A binder for this site had to cover a broad hydrophobic surface, satisfy the backbone hydrogen bonds of an exposed strand, and accommodate the charged side chains around them. The target was the Stage 0 sporulation protein A homolog from Clostridia, possibly a single domain of it.

Target sequence: MIKVLAIDDEEPIRKWLQFCISRFDGFACITAASGKEGIALWQAQQPDIILSDIEMPGMSGLEMLKEIQS

Starting 92-residue minibinder: SKEKRLKLKKEFSEYLEKEQEKAGLSEKTRKKEKRIEKKLEKMENLSPEELIELGEEITEYMRDVYKELKAKGYSGPVAVYILDNFNPPFLQ

The predicted pose of the binder on its target:
């Protein structure tokens, strides 16, 4: 089971990604609306893949990734 | 702003290249990323069926990146950024 964490501040995009990814055998998708939520879910759920938007209010996708990997 | 967004995209790409270039993604997989980026630039023109197909392409790309990096011993989370300028009409 490959777990994907998809981060985007727009709900329609999160729903689209969850729908498309979850249709694949061996994939699960969780979503986050912000970089901070993304970091919390990364810590709690240990996803295998992080799919991120670049620009989000409060914390950019890059800032989030650097914190996750530090 | 457009300038801020372009700067963030460049920094993001450089970071990911540095982190994942050491693992050595295949040319085939890197070409898939470029194809997906072109479709994302035109997302507002895609039908709902085409958007589902794009989401499937993104998922297949993530699987390829994951498998290639894991085969080379990468143990961290596989990061992918694709969601720039996404604004499809049926999701508005």
């Amino acid at each position: 089971m490959i777990k994907v964490l998809a981060i985007d501040d727009e709900e329609p995009i999160r729903k689209w990604l969850q729908f498309c990814i979850s249709r694949f055998d061996g994939f699960a998708c969780i979503t986050a609306a912000s970089g901070k939520e993304g970091i919390a879910l990364w810590q709690a759920q240990q996803p295998d893949i992080i799919l991120s938007d670049i620009e989000m209010p409060g914390m950019s996708g890059l800032e989030m990734l650097k914190e996750i990997q530090s | 702003s457009k300038e801020k967004r372009l700067k963030l995209k460049k920094e993001f790409s450089e970071y990911l290249e540095k982190e994942q270039e050491k693992a050595g993604l295949s040319e085939k997989t890197r070409k898939k990323e470029k194809r997906i980026e072109k479709k994302l630039e035109k997302m507002e023109n895609l039908s709902p069926e085409e958007l589902i197909e794009l989401g499937e392409e993104i998922t297949e790309y993530m699987r390829d990146v994951y498998k290639e990096l894991k085969a080379k011993g990468y143990s961290g989370p596989v990061a992918v950024y694709i969601l720039d300028n996404f604004n499809p009409p049926f999701l508005q």

Nothing was measured: the structures were computed, and every binding outcome was inferred from them. The binder met the target with three helices, a strand and adjoining loops. Each variant was made from, and compared with, the best design so far, called the baseline. All edits were to the binder.

## Variant 1: helix 3 and the tail

With p.Tyr66Arg and p.Leu91Val, predicted binding was far weaker. Tyr66 had rested against target Ile2, Asp48 and Ile49; arginine formed a salt bridge with Asp48 but lost Ile49. In the C-terminal loop, the shorter Val91 gave up target Pro12 and found no steady partner. The new charge pair may not have repaid the lost hydrophobic contact, though either edit could have been responsible.

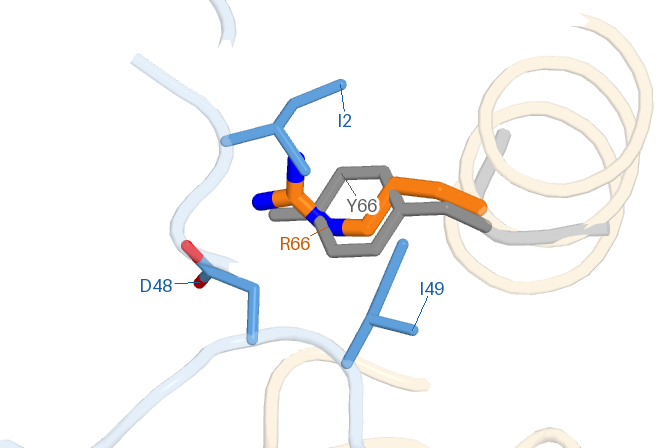
The p.Tyr66Arg site, with the old side chain in gray, the new one in orange, and target Ile2, Asp48 and Ile49 in blue. Here and below, any dashes link polar atoms that lie close in one sampled model; the description keeps to bonds found in a majority of the models.

## Variant 2: helix 1

The edit p.Leu8Asn was predicted to be neutral, and the baseline stayed. Like leucine, the similarly sized asparagine lay against target Glu55, and it added a hydrogen bond to that residue. This position apparently did not require a hydrophobic side chain.

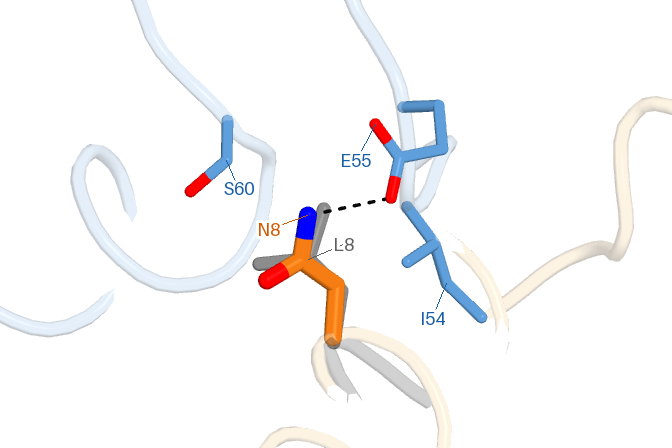
The p.Leu8Asn edit with target Ile54, Glu55 and Ser60.

## Variant 3: helix 3 and the loop after the strand

Together, p.Leu51Val and p.Leu83Asp ranked higher, and both entered the baseline. In helix 3, Val51 kept the backbone hydrogen bond to target Trp16 and added packing against it. Loop residue Leu83 had lain against target Asp8 and Asp53, whereas Asp83 touched Ile54. Removing a leucine from acidic surroundings may have helped, although binder Asp84 now sat near those same aspartates. Neither edit was tested alone.

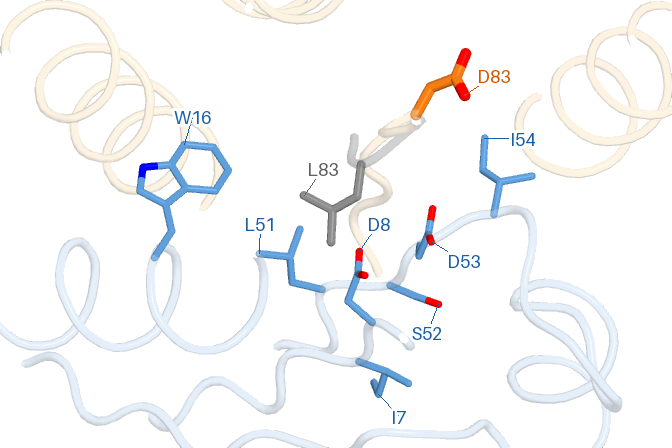
The p.Leu83Asp edit with nearby target residues, including Asp8, Asp53 and Ile54.

## Variant 4: the strand

The variant carrying p.Val78Gln and p.Val80Phe was a much poorer predicted binder. Backbone pairing with target Asp48, Ile50 and Ser52 survived, but Phe80 contacted target Ile49 where valine had contacted Leu51. Binder Met43, Val51 and Leu54 also lost contacts with target Trp16, suggesting that the larger side chains shifted the fit beyond the strand.

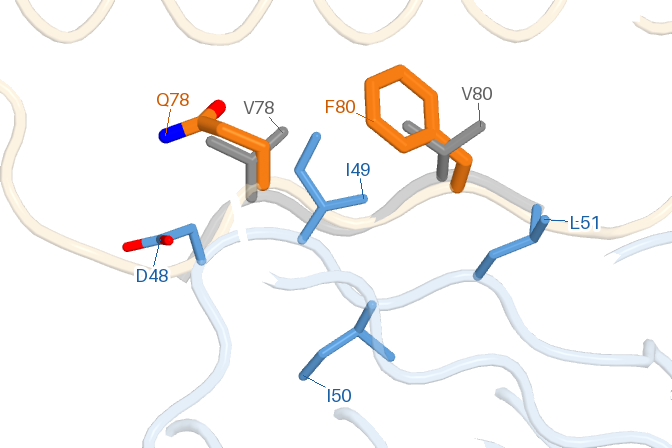
The p.Val80Phe and p.Val78Gln edits with target Asp48, Ile49, Ile50 and Leu51.

## Variant 5: the middle of helix 3

On its own, p.Met62Ile was predicted to be strongly deleterious. Isoleucine retained methionine's hydrophobic partners, target Val4, Ile21, Ile49 and Leu51, and added Phe27. However, binder Tyr66 lost target Ile49, and binder Val78 lost its backbone bond to Asp48. A rigid, β-branched residue may have fitted this pocket less well than flexible methionine.

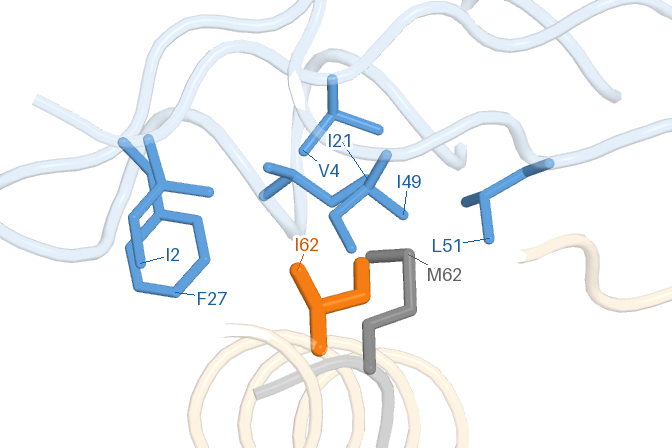
The p.Met62Ile edit among target Ile2, Val4, Ile21, Phe27, Ile49 and Leu51.

## Variant 6: the aromatics of helix 1

Combining p.Phe12Gln with p.Tyr15Phe was expected to hurt. Phe12 had covered target Ile54, Gly61, Leu62 and Leu65, of which glutamine kept only Ile54. Phe15 still touched target Leu62 but lost Lys66 and, lacking a hydroxyl, the hydrogen bond to Gln69. Both losses were plausible causes.

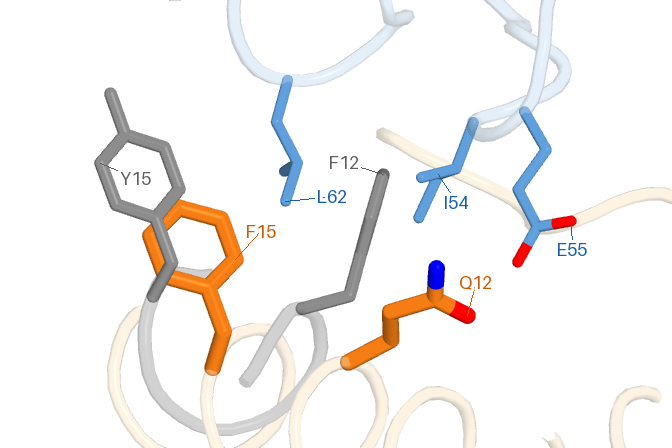
The p.Phe12Gln and p.Tyr15Phe edits with target Ile54, Glu55 and Leu62, with the old binder laid onto the new pose.

## Variant 7: helices 2 and 3

The pair p.Met43Gln and p.Tyr66Phe ranked lower than the baseline. Met43, in helix 2, had leaned on target Trp16, while the polar glutamine made no lasting contact. Phe66 preserved tyrosine's contacts with target Ile2, Asp48 and Ile49. The visible loss was thus at position 43, although a cost of removing the hydroxyl could not be excluded.

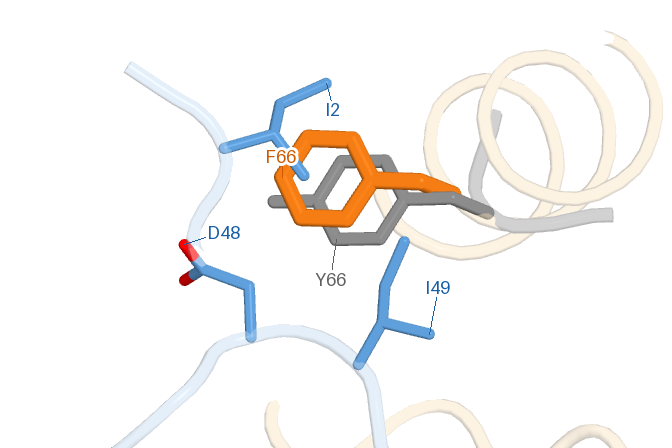
The p.Tyr66Phe edit with target Ile2, Asp48 and Ile49.

## Variant 8: helix 3 and the strand

Introducing p.Thr59Met and p.Ala79Phe made predicted binding much weaker. Met59 added target Cys20 to threonine's partners Ile21, Phe24 and Phe27, and the strand's Phe79 reached target Ile50 and Ile68 as well as Leu65. Meanwhile, binder Val51 lost its hydrogen bond to target Trp16, and binder Leu54 lost contact with it. The added bulk may have wedged the surfaces apart.

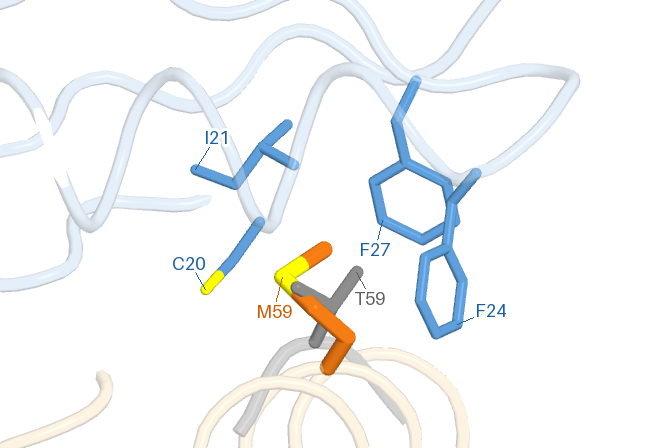
The p.Thr59Met edit with target Cys20, Ile21, Phe24 and Phe27.

## Variant 9: helix 1 and the strand

The edits p.Leu8Lys and p.Val80Ile gave a poorer predicted binder. Despite its complementary charge, Lys8 only grazed target Glu55, against which leucine had rested. Ile80 reproduced valine's backbone pairing and its contact with target Leu51. Binder Phe12 lost target Gly61 and Tyr15 lost Leu62, hinting that one or both edits had loosened helix 1.

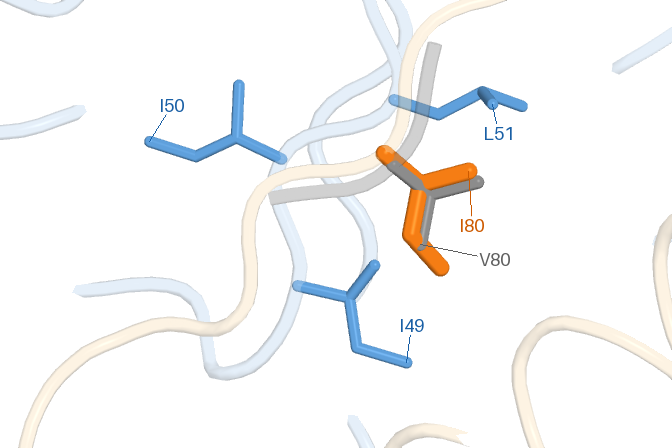
The p.Val80Ile edit with target Ile49, Ile50 and Leu51.

## Variant 10: helices 1 and 3

When p.Phe12Glu accompanied p.Ile52Val, the design ranked lower. Glu12 kept target Ile54 and Leu62, lost Gly61 and Leu65, and brought a negative charge near Glu55. In helix 3, Val52 only brushed target Phe19, which isoleucine had contacted. As with glutamine, a polar residue at position 12 seemed ill suited to its hydrophobic patch, though again it was not tested alone.

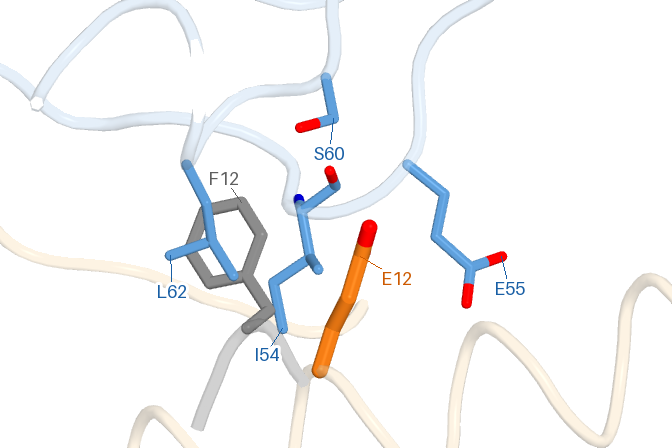
The p.Phe12Glu edit with target Ile54, Glu55, Ser60 and Leu62, with the old binder laid onto the new pose.

## Variant 11: the start of helix 3

The combination of p.Ile52Val and p.Gly55Ile was predicted to be deleterious. Val52 again fell short of target Phe19. Gly55 had lain just within reach of target Trp16 and Cys20; isoleucine pressed against Trp16, while binder Met43, Val51 and Leu54 lost contacts with it. Glycine may have been leaving room for the tryptophan.

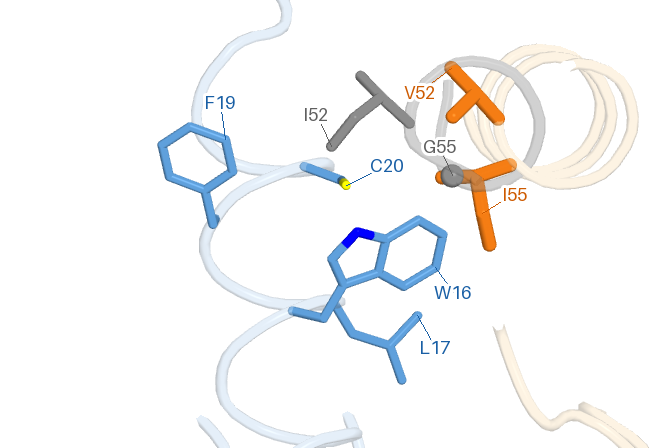
The p.Gly55Ile and p.Ile52Val edits with target Trp16, Leu17, Phe19 and Cys20.

## Variant 12: the end of helix 3

The single edit p.Tyr66Gly ranked far lower. It removed the ring that had covered target Ile2, Asp48 and Ile49, and the complex could not be modelled with confidence, so its contacts could not be read. Glycine might have both left a cavity and destabilized the helix.

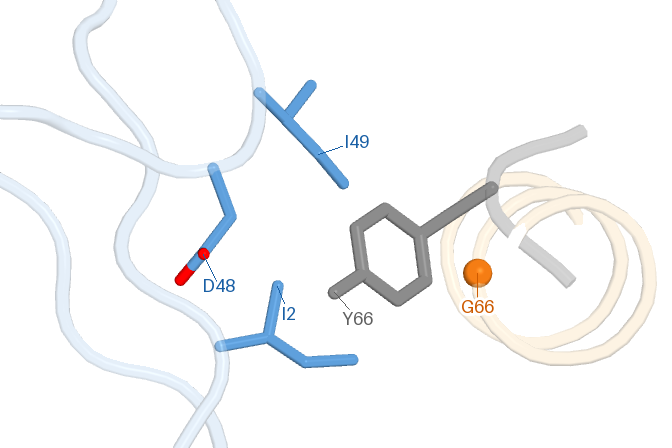
The p.Tyr66Gly edit with target Ile2, Asp48 and Ile49, with the variant laid onto the earlier design's pose.

## Variant 13: the end of the strand

Predicted binding was weaker with p.Tyr81Leu and p.Ile82Trp. Leu81 added target Ser52, Leu62 and Leu65 to tyrosine's contact with Ile54. Trp82 kept isoleucine's contacts, reached target Trp16, Leu17 and Asp53, and gained a backbone bond to Ile54. Yet binder Phe12 lost target Gly61 and Leu62, and binder Asp83 approached the like-charged Glu55. The new packing may have displaced more useful packing.

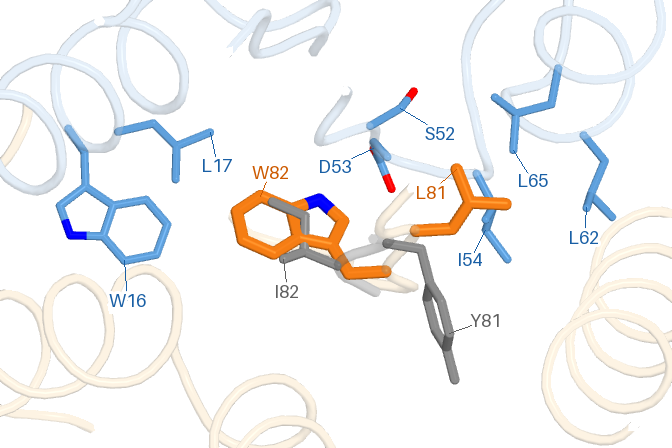
The p.Ile82Trp and p.Tyr81Leu edits with target residues including Trp16, Leu17, Ile54 and Leu62.

## Variant 14: an acidic residue of helix 3

Alone, p.Glu56Asp was predicted to be beneficial, and it was carried into the baseline. Aspartate kept glutamate's contact with target Phe24 and added a salt bridge with Arg23, probably because the shorter side chain placed its carboxylate more suitably. Elsewhere, binder Arg5 gained a salt bridge with target Asp53, Phe12 reached Ser52, and Tyr74 hydrogen-bonded to Gln69.

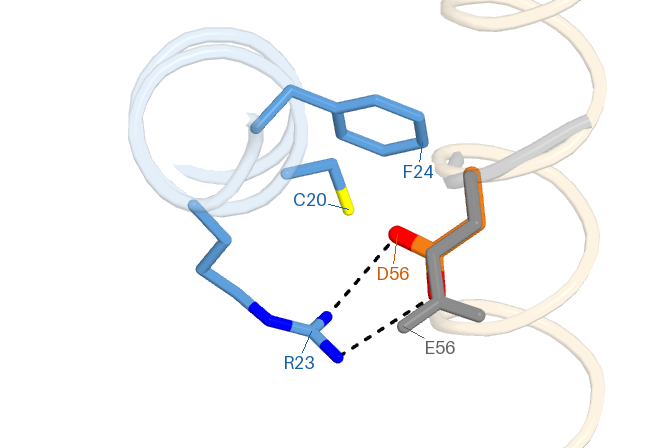
The p.Glu56Asp edit with target Cys20, Arg23 and Phe24.

## Variant 15: one turn along helix 3

The edit p.Glu60Asp was expected neither to help nor to hurt, and was not retained. Both side chains lay against target Phe24. Unlike at position 56, shortening brought no charged partner, and binder Arg5 lost its salt bridge with target Asp53 without evident cost.

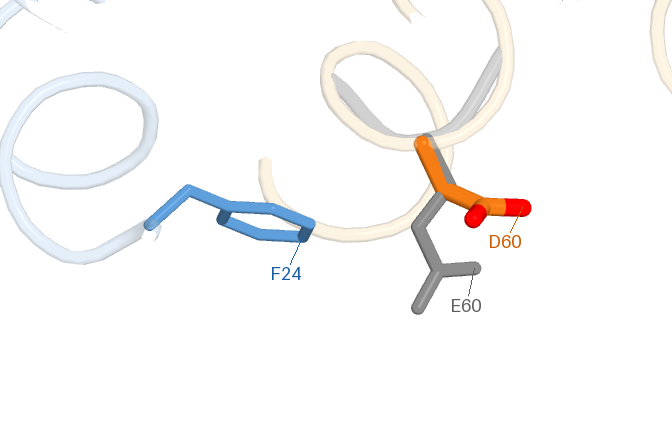
The p.Glu60Asp edit with target Phe24.

## Variant 16: position 8 of helix 1

With p.Leu8Ser, the design became a far poorer predicted binder. Leucine had contacted target Glu55 and Ser60, whereas serine only skimmed Ile54 and Glu55. Binder Arg5 also lost its salt bridges with target Asp53 and Glu55. Since asparagine had been tolerated and lysine had made little contact, a medium-sized residue seated against Glu55 seemed to matter more than hydrophobicity.

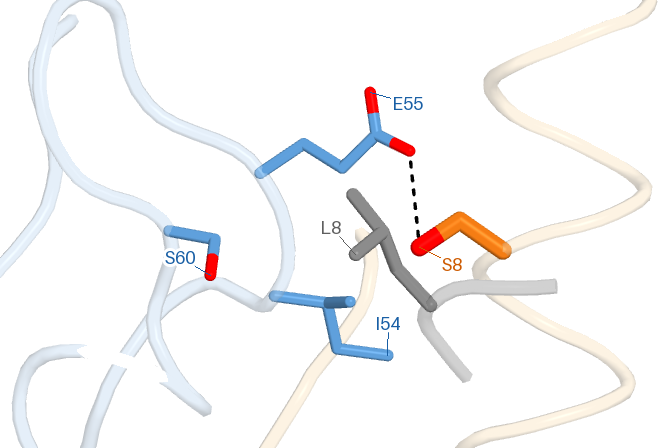
The p.Leu8Ser edit with target Ile54, Glu55 and Ser60.

## Variant 17: the strand valines

The pair p.Val78Leu and p.Val80Met was expected to hurt substantially. Both residues kept the valines' backbone pairing and their contacts with target Ile49 and Leu51, while binder Tyr66 lost target Ile49 and Tyr74 lost its hydrogen bond to Gln69. These changes did not clearly explain so large a drop. Valine's compactness may have mattered, since every variant enlarging position 80 ranked lower, though always alongside another edit.

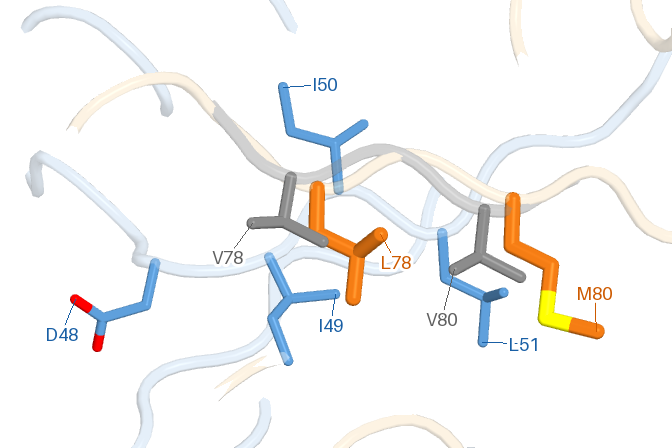
The p.Val80Met and p.Val78Leu edits with target Asp48, Ile49, Ile50 and Leu51.

## Variant 18: a basic residue of helix 3

The edit p.Arg63His left predicted binding far weaker. Histidine touched target Phe27, as arginine had. The losses were remote, in helix 1: binder Arg5 with target Asp53, Phe12 with Ser52, and Tyr15 with Lys66. Arginine's length or charge may have suited the aromatic ring better, but the contacts left the result largely unexplained.

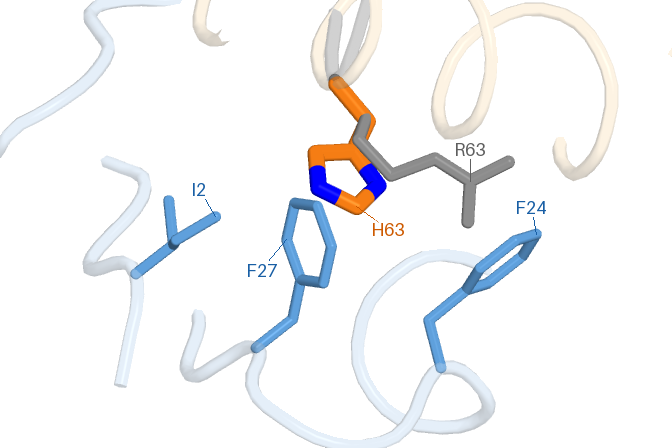
The p.Arg63His edit with target Ile2, Phe24 and Phe27.

## The final design

The best design was variant 14, carrying p.Leu51Val, p.Glu56Asp and p.Leu83Asp. It ranked far higher than the starting design, and its interface was predicted with confidence.

Final sequence: SKEKRLKLKKEFSEYLEKEQEKAGLSEKTRKKEKRIEKKLEKMENLSPEEVIELGDEITEYMRDVYKELKAKGYSGPVAVYIDDNFNPPFLQ

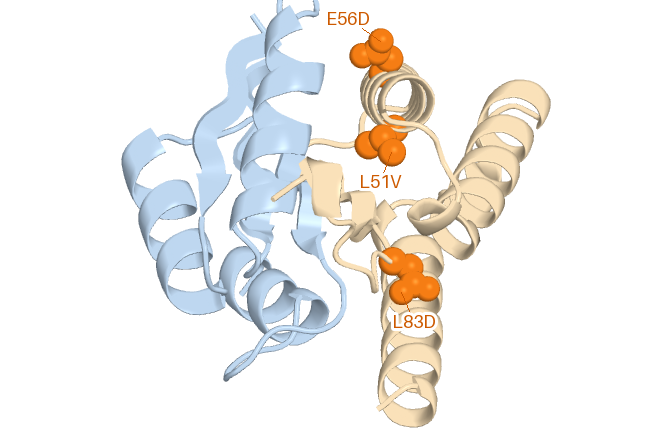
The final complex, with the target in pale blue, the binder in pale orange, and side chains that differ from the start as orange spheres.

## What the predictions favored

The predictions favored a binder strand paired with target Ile50 and Ser52, with compact side chains at positions 78 to 80. Beside it, they favored flexible Met62 among target Val4, Ile21, Ile49 and Leu51, and an aromatic Tyr66 over Ile2 and Ile49. Arg63 was preferred to histidine against target Phe27. Around target Trp16 and Phe19, the best design used hydrophobic Met43, Val51, Ile52, Leu54 and Ile58, with small residues at 55 and 59.

In helix 1, the favored arrangement placed Phe12 on target Ile54, Leu62 and Leu65, the Tyr15 hydroxyl at Gln69, and leucine or asparagine at position 8 against Glu55. Charges were best placed at the rim, with binder Asp56 meeting target Arg23 and Arg5 facing Asp53 and Glu55.

The predictions argued against polar or charged replacements on the hydrophobic patches, truncation at positions 8 and 66, isoleucine at 62, and extra bulk in the strand or near target Trp16, even when it added contacts. Preferences drawn from paired edits remained less certain than those from single edits.